User: What surface does this antibody Fv cover on its target, an acyl carrier protein?

Target sequence: MDERFLKVTAIISEQLDVDIEKITLETSLIDDLEADSLDVVELIMAFEDEFGTKIDETALENIQTVDDIINAIS

Starting Fv: VH: QVQLVQSGAEVKKPGASVKVSCKASGYNFTSHAIHWVRQAPGQGLEWMGRIMTVIGDTKYAPRLQDRVTMTRDTSTSTVYMELSSLRSEDTAVYYCARRSRDGKIYWGQGTTVTVSS VL: DVVMTQSPLSLPVTLGQPASISCKSSQSLLSRYGITLLNWFQQRPGQSPRRLIYWNSNRVSGVPDRFSGSGSGTDFTLKISRVEAEDVGVYYCMQYLQLPFTFGQGTRLEIK

Predicted starting complex, target first:
Amino acid sequence: MDERFLKVTAIISEQLDVDIEKITLETSLIDDLEADSLDVVELIMAFEDEFGTKIDETALENIQTVDDIINAIS
Amino acid sequence: QVQLVQSGAEVKKPGASVKVSCKASGYNFTSHAIHWVRQAPGQGLEWMGRIMTVIGDTKYAPRLQDRVTMTRDTSTSTVYMELSSLRSEDTAVYYCARRSRDGKIYWGQGTTVTVSS
Amino acid sequence: DVVMTQSPLSLPVTLGQPASISCKSSQSLLSRYGITLLNWFQQRPGQSPRRLIYWNSNRVSGVPDRFSGSGSGTDFTLKISRVEAEDVGVYYCMQYLQLPFTFGQGTRLEIK
Repeated sequence: MDERFLKVTAIISEQLDVDIEKITLETSLIDDLEADSLDVVELIMAFEDEFGTKIDETALENIQTVDDIINAIS
Repeated sequence: QVQLVQSGAEVKKPGASVKVSCKASGYNFTSHAIHWVRQAPGQGLEWMGRIMTVIGDTKYAPRLQDRVTMTRDTSTSTVYMELSSLRSEDTAVYYCARRSRDGKIYWGQGTTVTVSS
Repeated sequence: DVVMTQSPLSLPVTLGQPASISCKSSQSLLSRYGITLLNWFQQRPGQSPRRLIYWNSNRVSGVPDRFSGSGSGTDFTLKISRVEAEDVGVYYCMQYLQLPFTFGQGTRLEIK
């Protein structure tokens, strides 16, 4: 199991208070997990801190799913 | 309901180690990191570190990182914090905590550790 | 480490009157996303801490609206518009922009 996927899903589950086992690569932050714009910003900051990266604004605008997050931090 | 129940008070001598447990219930244990915070008598709060319970990944406060170890046991839904080479200034109440989406933080009841000669 | 400095350390206040607690950070807590990563906590006597405010100004669910946070950059204020008996305790600011997360020394609020 991909360590990046496990860390991303752990951060999402903690911040959005959802069961980690319900999160897949296809899970949408907004549509499936009902994240609002402030949730998304806090999530992005947590991902940047965890993986030591900065996600550019173009990638940010295209993030909808967990898979998008993993591609953005790669 | 989310509950974090910690082990009982400890009295230790300088140079010893202490291991405090934090048993979680009322939620999926691997879905939330556990943070540890301590409070010396009459003093403020100090963040010690956190553990991601799903994979056991840890981050520690640099001041403590060579003395603190956090582990978890998913089969018992329990996190452990071990602090070694104890000094009198380690006398404190030790709390485990987890965050939730509504902005609340769930805290354990606290574990008093007293380090005295 | 980011140093958080609170003032006053002791705050006696009359019931029904406002209270104001200052918190200053040694560096800006503003993220590149425009969010200020500051918490305020309340610790009532004999209890675990309770988060009141996150992101400097966002009230946690269930916290009375007489509590508000404000400020920017390095200067922050927690206000209680009308102090009630249940507000007695110690108040802490905390930064979570960078590790290690750090707290102010605390402000003890007491009723005169």

Model: It covers a largely helical, acidic face, including E14, D39, E42, E48 and the loop residue D17, with nonpolar patches around I11 and M45. Every structure and outcome here comes from prediction, with no measurement behind it.

Antibody residues carry HC or LC for the heavy or light chain, and unlabelled residues belong to the target. Numbering runs sequentially along each chain.

User: What does HC R99Y do?

Model: The design scores about level with the parent sequence, meaning the best so far, and is not kept. In CDR-H3, arginine forms salt bridges with E14 and E42, whereas tyrosine only grazes E14. Those bridges apparently bring little net benefit in this setting.

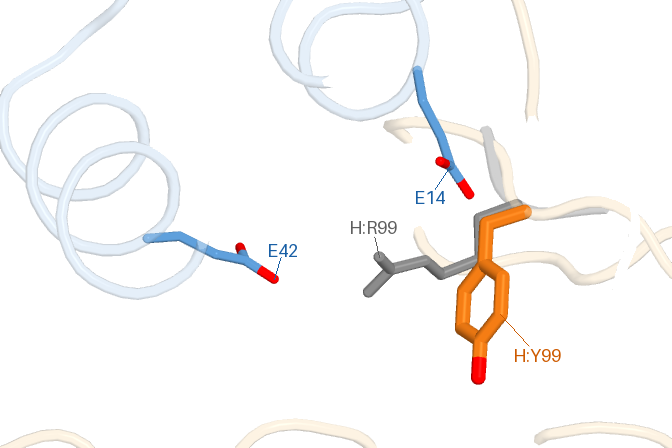
HC R99Y is shown near E14 and E42, with the old side chain gray, the new one orange and target residues blue. Here and below, any dashes link polar atoms that lie close in one sampled model; the text goes by what most predictions agree on, which may be fewer bonds.

User: And HC G103K, in the same loop?

Model: The modelled interface improves greatly. Glycine has no lasting target contact, while lysine reaches E42 to form a salt bridge. Elsewhere, HC N28 gains a hydrogen bond to E21. The added positive charge probably suits this acidic surface, and the design becomes the parent sequence.

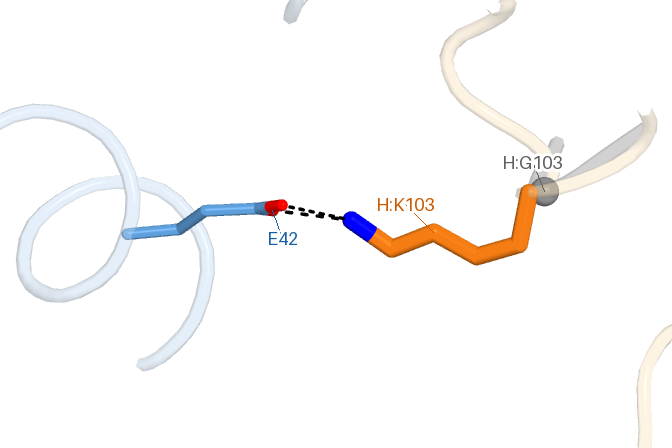
HC G103K is shown with target E42.

User: How does HC A33F fare?

Model: It is predicted to strengthen binding and is carried forward. Alanine in CDR-H1 merely brushes E14. Phenylalanine lies against A10, I11 and E14, and its backbone hydrogen-bonds to E14. Covering this helix more fully seems to outweigh losses elsewhere, including the contact between HC M52 and I11.

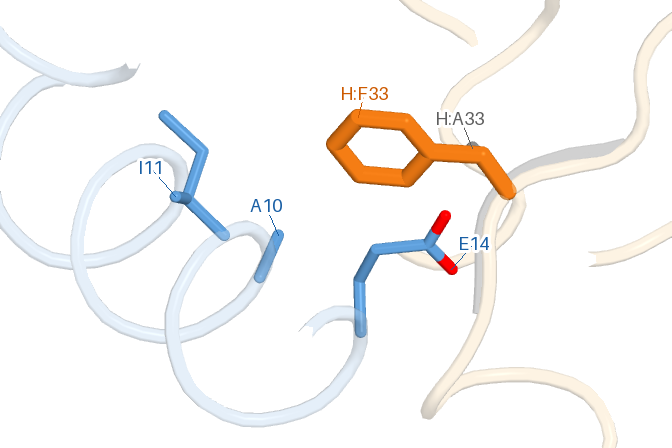
HC A33F is shown with target A10, I11 and E14.

User: What about HC F33S together with LC N56A?

Model: This design scores below the parent sequence. Serine hydrogen-bonds to E14 but gives up the ring's packing, while LC position 56 in CDR-L2 has no persistent contact either way. The lost packing is the likelier cause, though the substitutions are not separated.

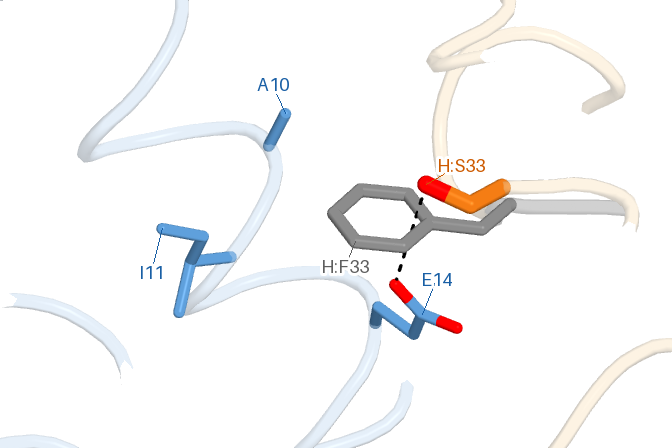
HC F33S is shown beside target A10, I11 and E14.

User: What happens with HC R99K plus HC R101F?

Model: The modelled interface deteriorates. Lysine at HC 99 still rests on E14 but lacks the bridge to E42. HC R101, also in CDR-H3, pairs with D39 and hydrogen-bonds to the backbones of L16, L33 and E34; phenylalanine retains only packing against D17. Losing that polar network plausibly matters, but either substitution could contribute.

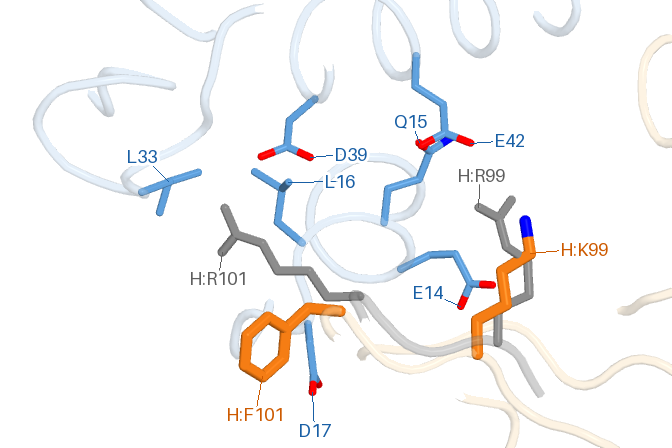
HC R99K and HC R101F are shown among target residues including E14, D17, D39 and E42.

User: What is the result of HC M52F?

Model: It is predicted to weaken binding sharply. Methionine in CDR-H2 lies against K7 and E50, and phenylalanine against K7 and A10. CDR-H1 also loses hydrogen bonds to E21 and the I20 backbone, along with packing against D17. The rigid ring may displace that neighbouring loop where flexible methionine fits.

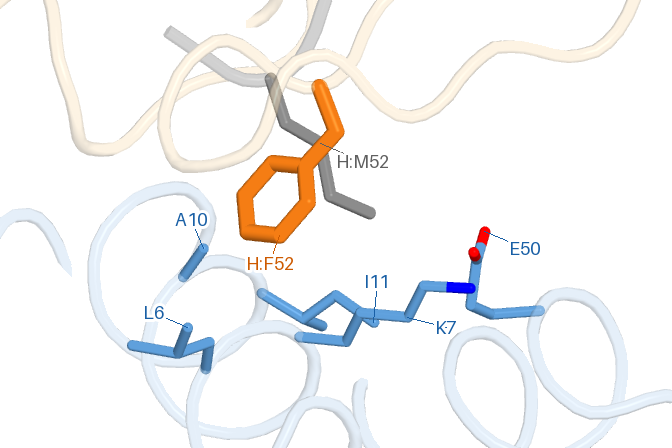
HC M52F is shown with target L6, K7, A10, I11 and E50.

User: And HC R98N?

Model: It scores far below the parent sequence. Arginine at the base of CDR-H3 forms a salt bridge with D17, while the shorter, neutral asparagine has no stable target contact. HC R101 also loses hydrogen bonds to D17 and the L33 backbone, suggesting that the bridge helps position the loop.

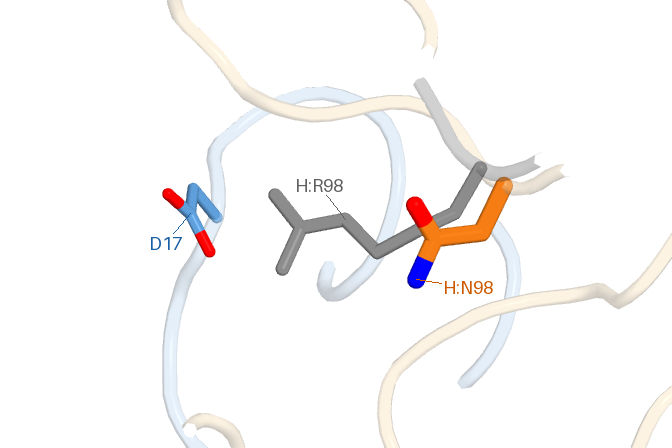
HC R98N is shown with target D17.

User: How does HC H32W compare?

Model: The modelled interface deteriorates badly. This CDR-H1 histidine nestles against E14 and D17 and hydrogen-bonds to both. Tryptophan adds contact with V18 but drops the bond to E14, and HC N28 loses its bond to E21. A compact polar ring seems to suit this site better than extra bulk.

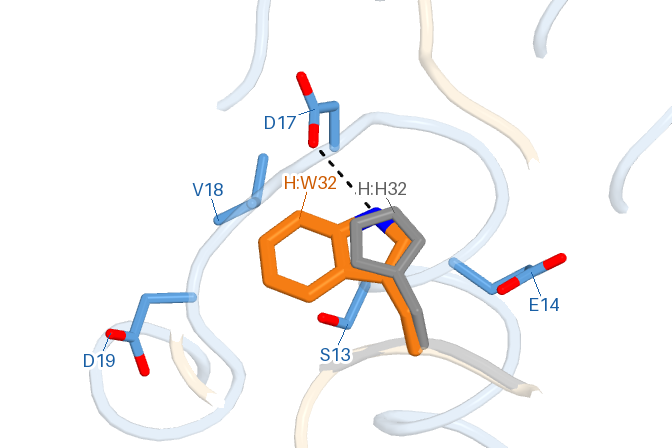
HC H32W is shown with target S13, E14, D17, V18 and D19.

User: On the other chain, what does LC L37N do?

Model: Predicted binding is essentially unchanged, and the parent sequence stays. Leucine in CDR-L1 rests against M45, which asparagine scarcely reaches. That contact looks dispensable, perhaps because LC Y33 also covers M45.

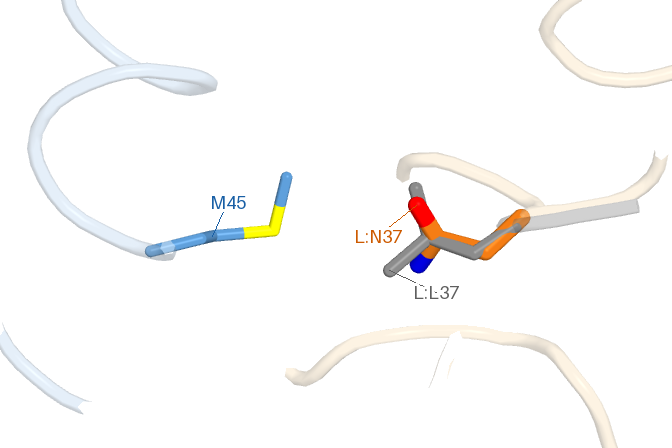
LC L37N is shown with target M45.

User: What about HC R101K?

Model: It is predicted to weaken binding. Lysine keeps the packing against L16 and D17 and the bonds to D17 and the L33 backbone. It loses the D39 bridge and the bonds to the L16 and E34 backbones. Although HC K103 picks up D39, charge alone apparently cannot replace arginine's branched array of hydrogen-bond donors.

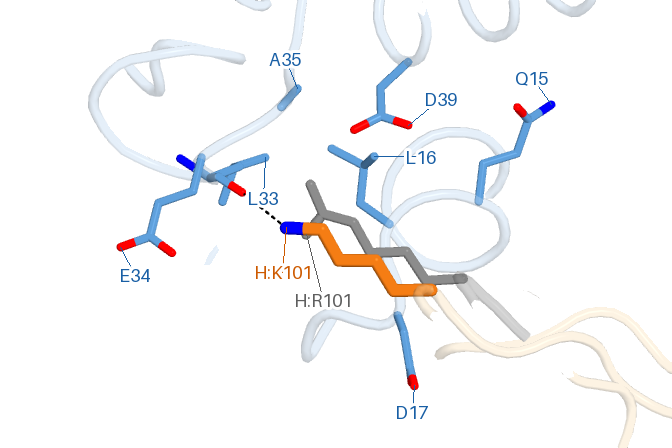
HC R101K is shown among target residues including L16, D17, L33, E34 and D39.

User: And HC R101Q?

Model: This design also scores below the parent sequence. Glutamine preserves the contacts with D17, but not those with L16, L33, E34 or D39. Being polar seems insufficient when the side chain fails to span this site.

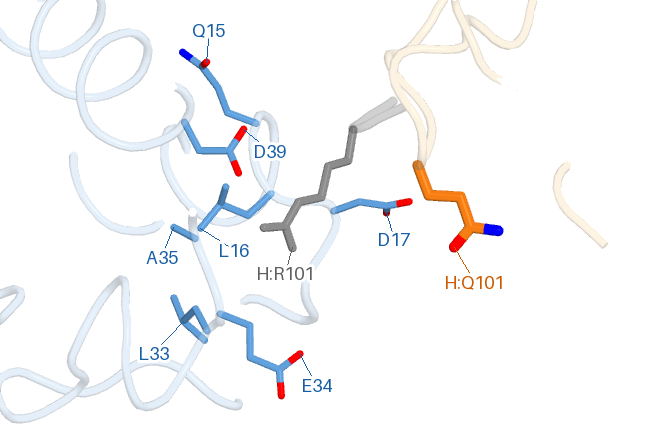
HC R101Q is shown near target residues including L16, D17, L33, E34 and D39.

User: What comes of pairing LC V60D with LC L97I?

Model: The modelled interface deteriorates greatly. LC position 60 in CDR-L2 has no consistent target contact with either residue, and LC position 97 in CDR-L3 loses only a glancing touch on D49. The bond from HC N28 to E21 also disappears, but these contacts do not explain so large a drop.

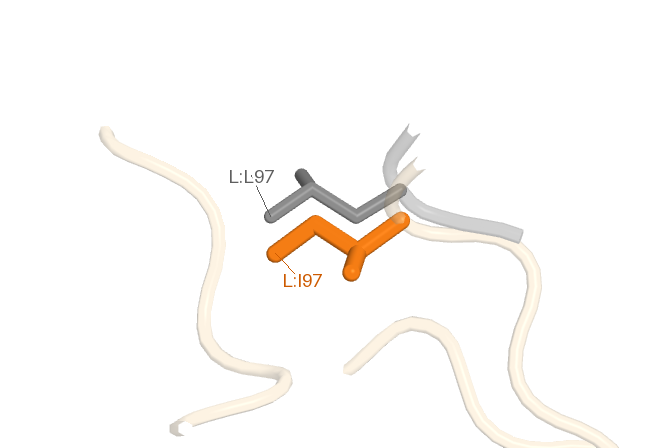
LC L97I is shown with no target residue near enough to draw.

User: How about HC R101H with LC Y96E?

Model: The pair scores above the parent sequence, and both substitutions are carried forward. Histidine gives up arginine's bonds to the target backbone but fits against Q15, L16, D17 and D39. It keeps its own backbone bond to D17 and replaces the D39 salt bridge with a hydrogen bond. Meanwhile, HC R99 switches its bridge from E42 to E14.

LC position 96 in CDR-L3 makes no lasting contact before or after. Histidine's fit is a plausible explanation, but an indirect effect of the glutamate cannot be excluded.

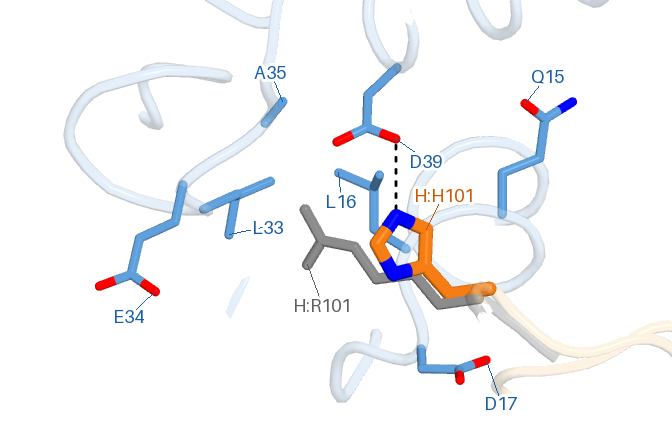
HC R101H is shown among target residues including Q15, L16, D17 and D39.

User: What does HC R98N do in this new background?

Model: It is again predicted to weaken binding severely. The D17 bridge vanishes with nothing in its place, and HC H101 loses its packing against Q15 and its backbone bond to D17. This supports an anchoring role for HC R98 with either arginine or histidine at HC 101.

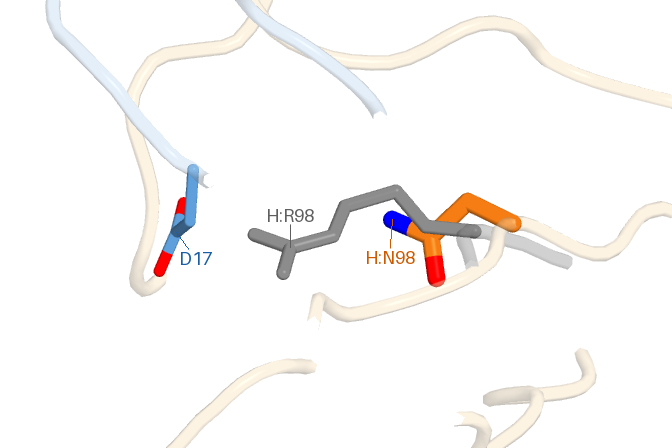
HC R98N is shown beside target D17.

User: And HC F33A?

Model: The modelled interface deteriorates. Alanine keeps the backbone hydrogen bond to E14 but loses the packing along A10, I11 and E14, and HC H101 lets go of D39. Since the backbone bond survives, the ring itself appears to supply the advantage.

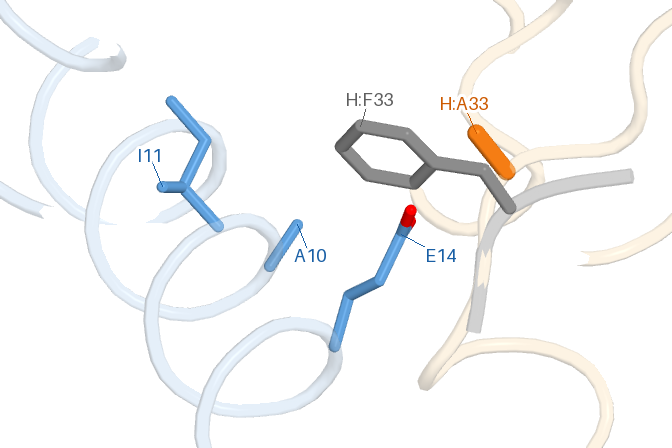
HC F33A is shown with target A10, I11 and E14.

User: What happens with HC S31R and LC Y33L together?

Model: The design scores below the parent sequence. Arginine in CDR-H1 gains salt bridges with D17 and D19, but serine's hydrogen bonds to S13 and the I20 backbone are lost. In CDR-L1, leucine still covers V41, I44 and M45, yet lacks tyrosine's reach to E48 and L60, including the hydrogen bond to E48. The new bridges seem not to offset the losses, though neither substitution can be blamed alone.

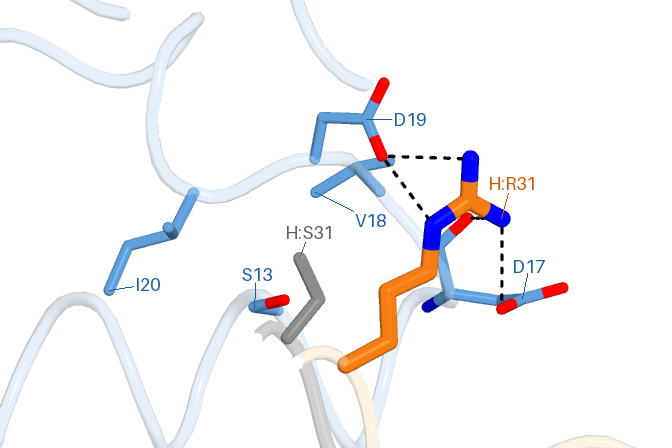
HC S31R is shown with target S13, D17, V18, D19 and I20.

User: Which design ranks highest overall?

Model: The one carrying HC A33F, HC R101H, HC G103K and LC Y96E. It scores far above the starting Fv, and its interface is predicted with confidence.

Its sequence is: VH: QVQLVQSGAEVKKPGASVKVSCKASGYNFTSHFIHWVRQAPGQGLEWMGRIMTVIGDTKYAPRLQDRVTMTRDTSTSTVYMELSSLRSEDTAVYYCARRSHDKKIYWGQGTTVTVSS VL: DVVMTQSPLSLPVTLGQPASISCKSSQSLLSRYGITLLNWFQQRPGQSPRRLIYWNSNRVSGVPDRFSGSGSGTDFTLKISRVEAEDVGVYYCMQELQLPFTFGQGTRLEIK

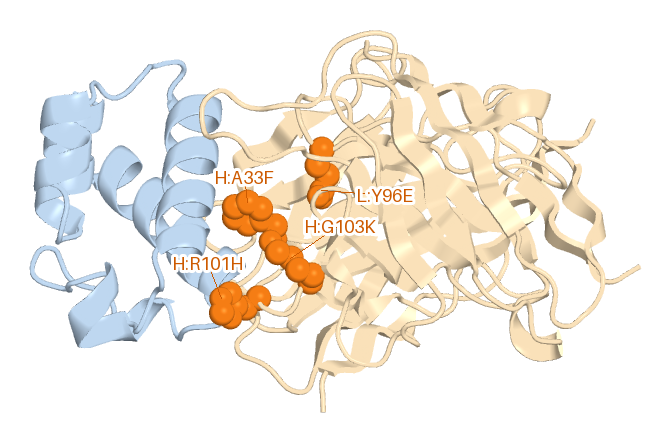
The whole complex is shown with the target pale blue, the binder pale orange and side chains that differ from the start as orange spheres.

User: What does this target want from a binder?

Model: The predictions favor well-placed positive charges, with HC R98 facing D17 and HC K103 facing E42, and an aromatic ring at HC 33 over A10 and I11. They prefer compact, hydrogen-bonding histidine at HC 32 and flexible methionine at HC 52. At HC 101, they favor a residue that engages both the D17 loop and D39: arginine, or histidine when accompanied by LC Y96E. The best design also keeps small, polar HC S31 and aromatic LC Y33 across the M45 patch, though their separate contributions are unresolved.

HC R99Y and LC L37N make little difference to the modelled interface. The predictions argue against bulkier rings at HC 32 or HC 52, small residues at HC 33, lysine or glutamine at HC 101, the combination of LC V60D and LC L97I, and giving up the salt bridge between HC R98 and D17.